# Designing a minibinder for a hemerythrin-like protein

The target is a hemerythrin-like domain-containing protein from Oceanospirillaceae.

Target sequence: MKRFEALKPLSRDHHRALSVAAKIARCADGELGDCWASLEDSFIPSLQSHFDEEERWLLPLLGAEPGLRRRLLSDHRELRDLMAAKAIEARRAFADRLKAHVRFEEQELFEWLQRAYGADGLLTARGKGNEAH

Starting binder, 91 residues: QSASGLTPEELDDLIDDMEQVRHAILETGNFDEPISPELARRYAEVARRANAAGIEEVSLLLNAIKAVLKGDLDKADRLYDEFLARRAAAQ

In silico complex, binder last:
Amino acid sequence: MKRFEALKPLSRDHHRALSVAAKIARCADGELGDCWASLEDSFIPSLQSHFDEEERWLLPLLGAEPGLRRRLLSDHRELRDLMAAKAIEARRAFADRLKAHVRFEEQELFEWLQRAYGADGLLTARGKGNEAH
Amino acid sequence: QSASGLTPEELDDLIDDMEQVRHAILETGNFDEPISPELARRYAEVARRANAAGIEEVSLLLNAIKAVLKGDLDKADRLYDEFLARRAAAQ
């Protein structure tokens, strides 16, 4: 199903996330500290904002699907924990978990939201979440 | 001279199809192996449409996808950021 307009900004964030995961996977262990430092200035804060945005307006839409709701929250918690950790293994796991989370959102969560609410329903929900726009 | 032949809706559809191909290529996570024949067909289809369109922001997005295929992810991200800037200015 084509991505509806309301979700396109979140999907663009996901494309960036996949690029970052690939960059981490290609960094040698000895270089991972420098790779990670460059992410802390821009990507990591952007990802935190992305999670906040999803929790702000998508999470209220998931009352009828407690399984999707639980997965969204648990993935976000796991990824936030991995972002705060310093071990090489946590940074490797972050890349893998980020890819899996993007797949979940694009293939399951966003597909369900689009079927349940339609293009106009999602635009309305995003507008209510923004309020100041 | 196909830029003048695309409606705004047709341009949006092309960009959406290109973004989906970009996403699928990035999701493979492996740029040292050829992409699947199915993904290669999808790429070839959007590349033909992008080349025919003659629109600079579409060309930037196509070049970003080509950079992903070569594994040059820094170049891919730079071209994609330029595409987004052009897209915002056009709207």

Every structure and binding effect described here is inferred by computation, and none has been measured.

## D16L/D77E

How does D16L/D77E compare with the starting binder, our first baseline? It is predicted to perform far worse.

In the baseline, D16 on binder helix 1 forms a salt bridge with the target's K8. D77 on helix 4 bridges to the target's R16 and K23 and hydrogen-bonds to its S19. Leucine removes one charge, glutamate extends the other by a carbon, and the design has no reliable docked position. Either substitution could be responsible.

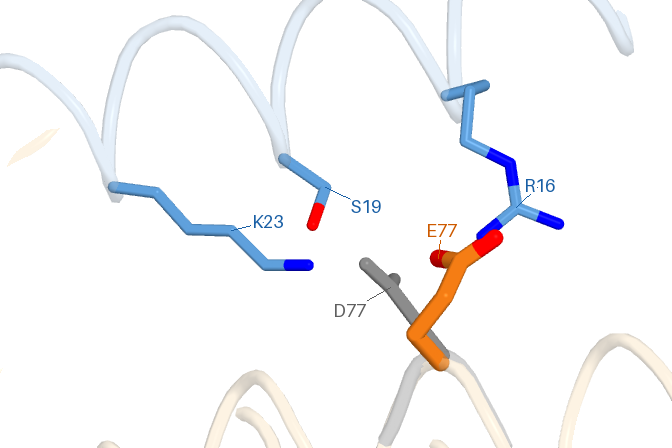
D77E overlaid on the baseline pose near target R16, S19 and K23, with the old side chain gray, the new one orange and target residues blue. Only one of the repeated predictions is pictured each time, with dashes for its possible hydrogen bonds; the text goes by what most predictions agree on, which may be fewer bonds.

## D77W

What is the expected effect of D77W alone? It is expected to diminish binding sharply.

Again, no convincing complex emerges. Tryptophan is bulky and uncharged, so it probably cannot replace a small carboxylate that engages two positive side chains and a hydroxyl at once.

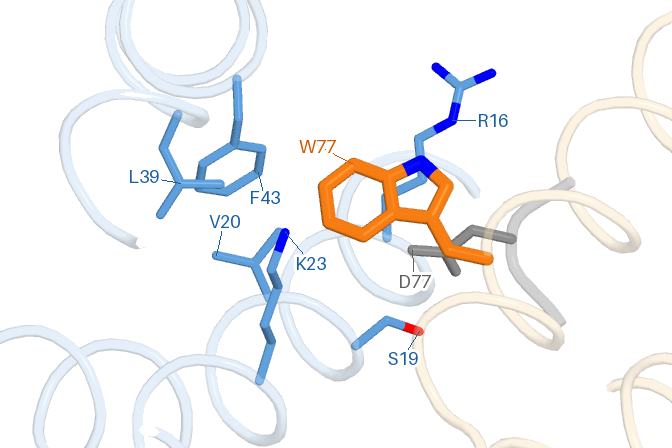
D77W beside target R16, S19, V20 and K23.

## H23A/G71N

Is H23A/G71N deleterious to binding? No, it is predicted to be advantageous, and it becomes the baseline.

H23 on binder helix 1 hydrogen-bonds to the target's H15 and rests against H15, L18 and E106; alanine keeps only a contact with H15. In a binder loop, N71 retains glycine's backbone hydrogen bond to the target's R26 and adds a side-chain bond. The salt bridges from binder D13 and E27 disappear. This design alone cannot tell us which substitution supplies the gain.

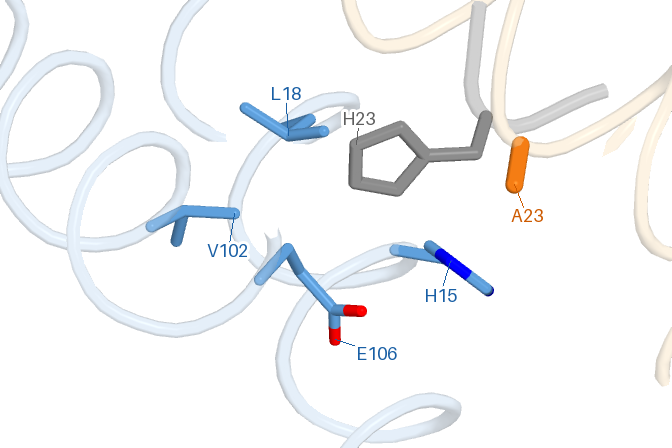
H23A beside target H15, L18, V102 and E106.

## R22E/D74P

Does R22E/D74P help or harm binding? The prediction is that it harms, so the baseline stays.

On binder helix 1, R22 only grazes the target's H15, whereas E22 lies against it and makes a hydrogen bond. On helix 4, proline gives up D74's salt bridge to the target's K23. The binder also shifts, losing the bridge from its D16 while gaining others. Proline is a plausible culprit, since it lacks both the charge and a backbone hydrogen-bond donor, but its effect is not isolated.

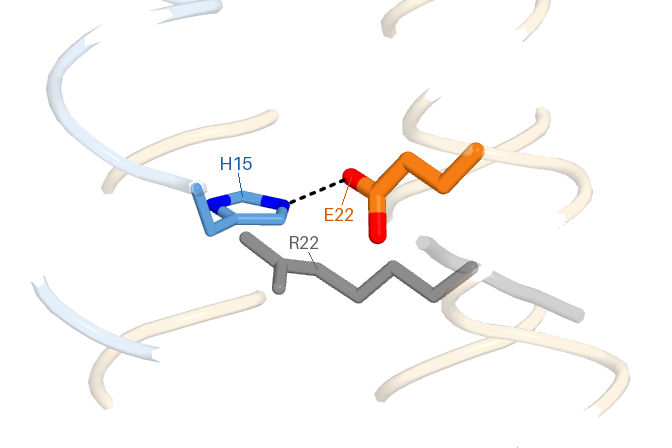
R22E beside target H15.

## L26I/D77R

Is L26I/D77R affinity-enhancing, affinity-reducing or neutral? It is predicted to be strongly affinity-reducing.

L26 on binder helix 1 nestles against the target's H15 and L18, and isoleucine moves its branch closer to the backbone. Arginine at 77 brings a positive charge where aspartate paired with the target's R16 and K23. The model cannot place this binder with confidence. Repulsion is a likely cause, though L26I may contribute.

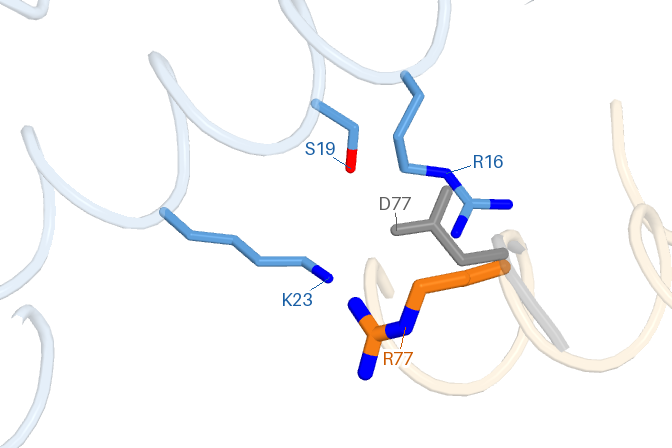
D77R overlaid on the baseline pose near target R16, S19 and K23.

## N71G

How does N71G compare with the baseline? It probably performs about the same, and N71 is kept.

Glycine loses both hydrogen bonds to the target's R26, while binder D13 and E27 regain their salt bridges. Because this design differs from the start only by H23A, it suggests that alanine supplied most of the earlier gain.

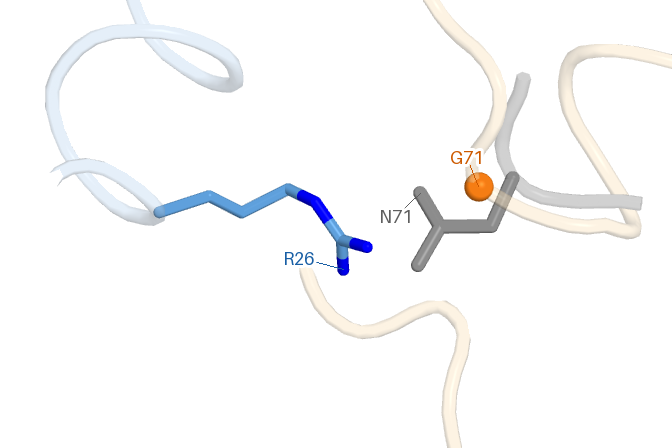
N71G beside target R26.

## A23Q/D77R

What should we expect from A23Q/D77R? A large loss of binding is predicted.

Glutamine replaces the binder's small contact with the target's H15, and arginine again reverses the charge facing the target's R16 and K23. No dependable binding arrangement results. Two poor designs now share D77R, which casts suspicion on it and leaves glutamine's effect unknown.

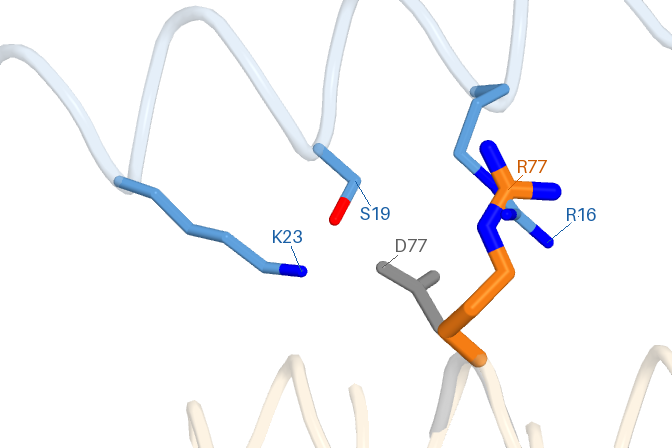
D77R superimposed on the baseline pose beside target R16, S19 and K23.

## Q20E

Is Q20E detrimental? No, it is predicted to be beneficial, and it joins the baseline.

Both glutamine and glutamate at this helix 1 position lie against the target's K2, and no new salt bridge appears. The contacts therefore do not explain the gain. General attraction between the added negative charge and the target's K2 and R3 is one possibility.

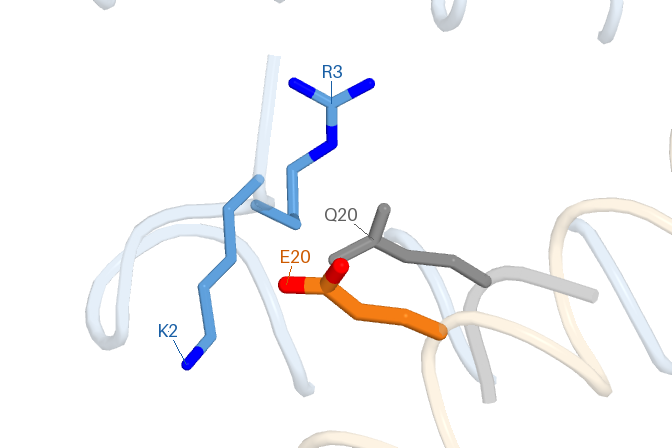
Q20E beside target K2 and R3.

## N71G with E20 present

Does N71G help or harm in this background? It is predicted to harm, so asparagine stays.

Here the binder's N71 only brushes the target's R26, while glycine makes a backbone hydrogen bond to it. Elsewhere, binder E27 loses a contact with the target's H15. These changes offer no clear explanation, but they show that a substitution can fare differently as the rest of the binder changes.

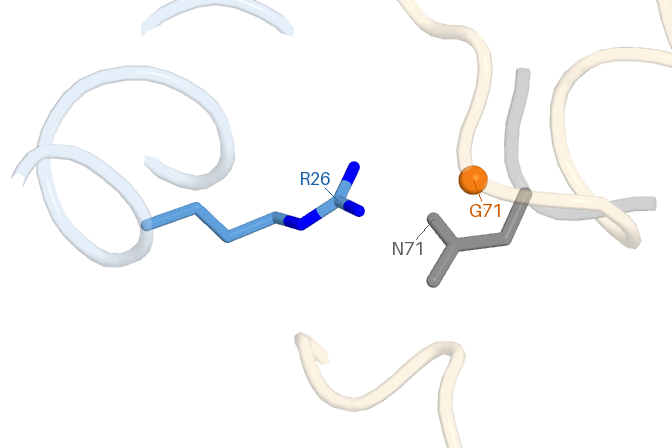
N71G and target R26.

## E27K

How would you categorise E27K? The model makes it strongly affinity-reducing.

E27 on binder helix 1 hydrogen-bonds to the target's H15 but sits near the target's negative E106, so lysine might seem attractive. Yet K27 touches E106 without forming a salt bridge, and it exchanges the H15 contacts for a backbone hydrogen bond to the target's R103. Added positive charge may be unwelcome on a face so rich in lysine and arginine.

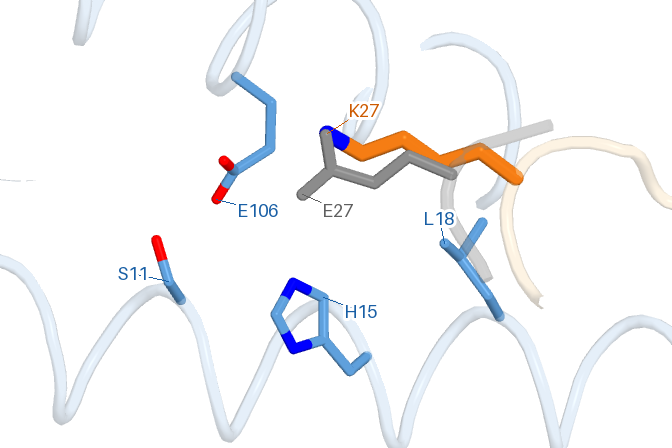
E27K beside target S11, H15, L18 and E106.

## T28S/Y80F

How does T28S/Y80F measure up to the baseline? It probably underperforms, and neither substitution is kept.

T28 on binder helix 1 makes a backbone hydrogen bond to the target's R103. Y80 on helix 4 leans on the target's R12 and hydrogen-bonds to it. Neither replacement holds a lasting contact with the target. Losing a methyl group at one site or a hydroxyl at the other could explain the decline.

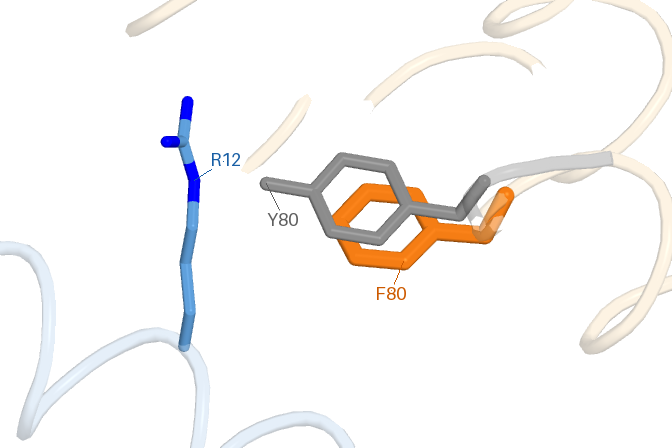
Y80F beside target R12.

## A23M

What is the expected effect of A23M? It is expected to enhance binding, and it becomes the baseline.

Alanine scarcely reaches the target's H15, whereas methionine settles against H14, H15 and E106. Its flexible, uncharged chain probably fits this space better than either alanine or the original rigid histidine ring. The binder's E27 lets go of H15, its R22 gains a hydrogen bond there, and its D13 and E19 form salt bridges with the target's K2 and R12, respectively.

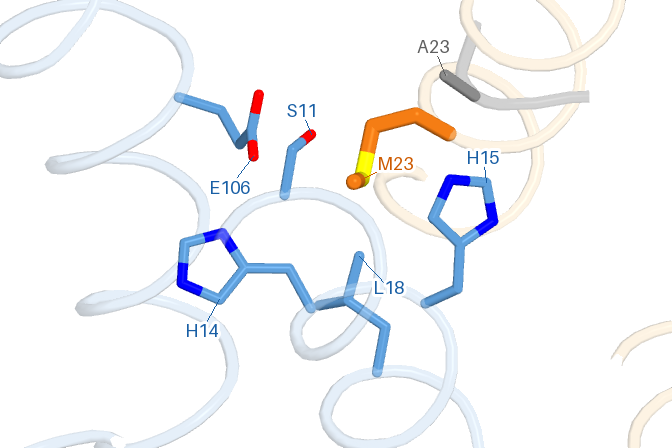
A23M beside target S11, H14, H15, L18 and E106.

## M23N/D77Q

Is M23N/D77Q deleterious? Yes, it is predicted to be severely so.

The binder's N23 hydrogen-bonds to the target's H15 but gives up methionine's contacts with H14 and E106. Its Q77 still touches the target's R16, yet loses both salt bridges and the hydrogen bond to S19. Both sites lose interactions, so the cost cannot be assigned to just one.

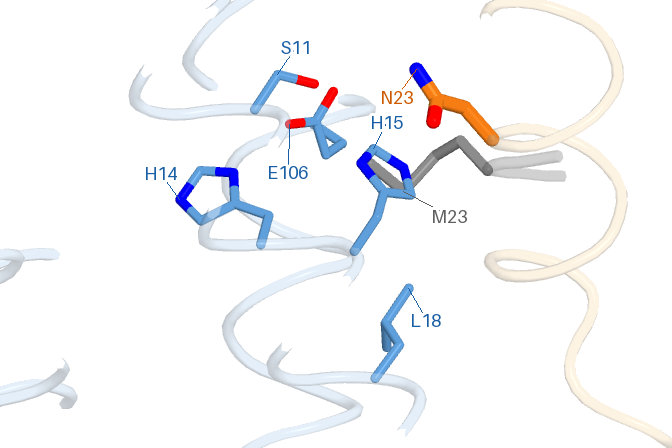
M23N beside target S11, H14, H15, L18 and E106.

## L26V/L73A

Does L26V/L73A help or harm? It is predicted to do considerable harm.

The binder's L26 covers the target's H15 and L18, while L73 on helix 4 lies across the target's A22, K23 and R26. With both shortened, the model finds no trustworthy fit. The likely cause is lost nonpolar contact, though the share of each leucine is unknown.

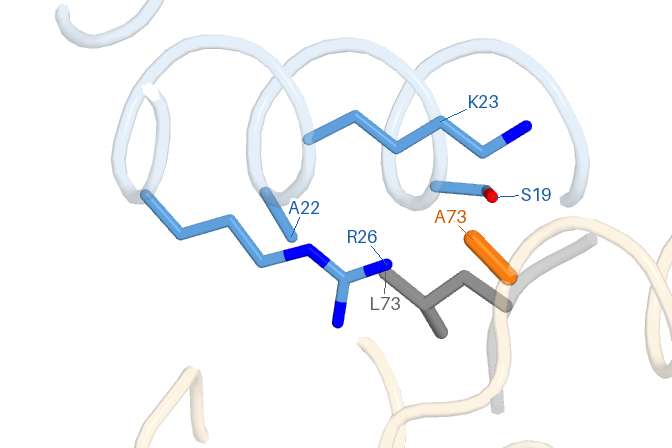
L73A overlaid on the baseline pose near target S19, A22, K23 and R26.

## M23E

Does M23E enhance affinity, reduce it or leave it unchanged? It is predicted to reduce it greatly.

Glutamate still touches the target's H15 and E106, but loses H14 and places a negative charge beside E106. The salt bridge from binder E19 also disappears. Local repulsion probably outweighs any general benefit of making the binder more acidic.

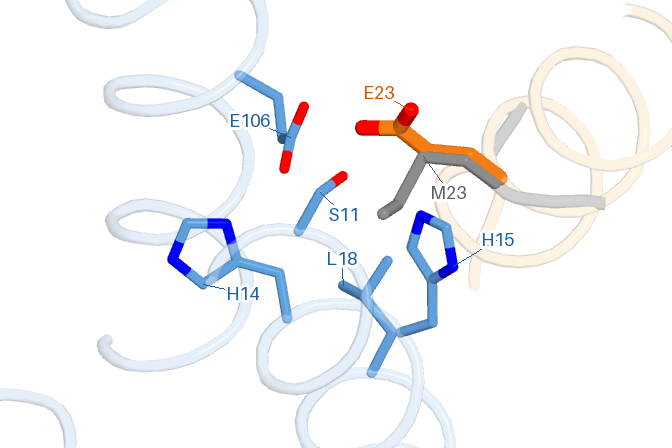
M23E beside target S11, H14, H15, L18 and E106.

## D13Y

How does D13Y compare with the baseline? It probably falls far short.

On binder helix 1, tyrosine rests against the target's K2 but cannot reproduce aspartate's salt bridge to it. The charge seems to matter, although that bridge comes and goes in earlier designs and may not explain the whole loss.

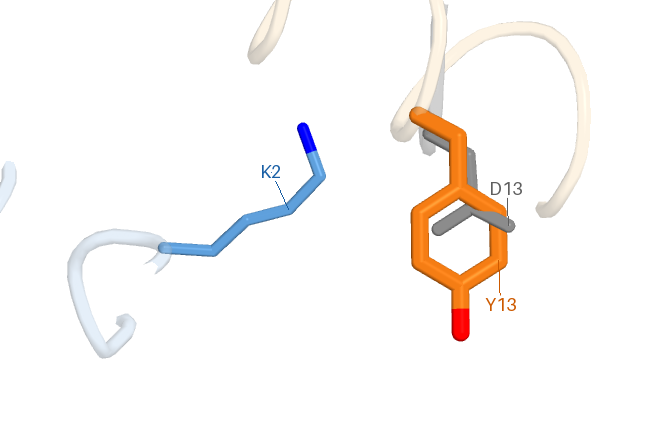
D13Y beside target K2.

## E19W

What effect is E19W expected to have? It is expected to diminish binding, so the baseline stands.

E19 on binder helix 1 forms a salt bridge with the target's R12. Tryptophan stays against R12 and also reaches the target's H15, making a hydrogen bond there. The broader contact apparently fails to compensate for the lost charge pair.

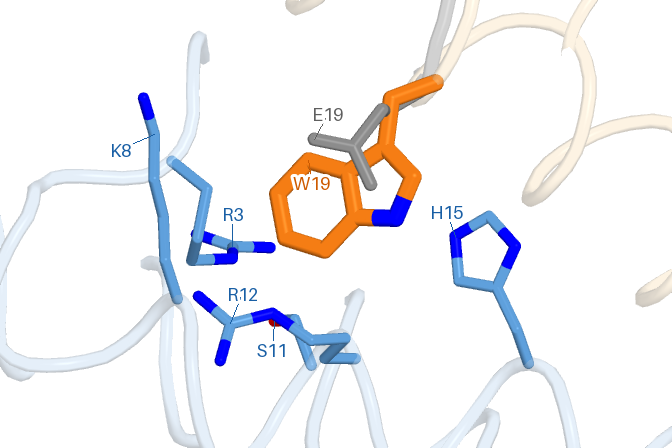
E19W beside target R3, K8, S11, R12 and H15.

## The resulting binder

The best design carries Q20E/H23M/G71N relative to the start, with position 23 reaching methionine by way of alanine. It is predicted to bind far better than the starting binder, and its interface is modelled with confidence.

Final sequence: QSASGLTPEELDDLIDDMEEVRMAILETGNFDEPISPELARRYAEVARRANAAGIEEVSLLLNAIKAVLKNDLDKADRLYDEFLARRAAAQ

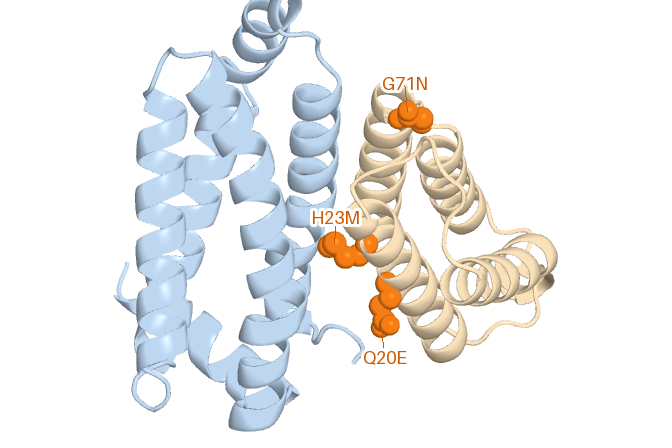
The whole final complex, with the target pale blue, the binder pale orange and side chains that differ from the start as orange spheres.

## What this target wants

The predictions favor a binder that meets this positively charged face with acidic side chains. On helix 1, D13 and D17 pair with the target's K2, D16 with K8, and E19 with R12, while glutamate is preferred to glutamine at 20. On helix 4, D74 pairs with the target's K23 and D81 with R16. D77 engages both, along with S19. Every design that replaces it is predicted to be far worse, although only D77W tests that position alone.

Between these charges, the predictions favor nonpolar side chains that fit the surface. Methionine does best at binder position 23, against the target's H14, H15 and E106. Leucines at 26 and 73 are worth retaining, as is Y80, though the evidence comes from paired substitutions. F31 contacts the target's A22 but is untested. Asparagine at 71, facing the target's R26, is predicted to match or beat glycine, depending on the background.

The changes to avoid, according to the models, are a negative charge at binder position 23, a positive charge at 27 or 77, and aromatic rings in place of the acids at 13, 19 or 77.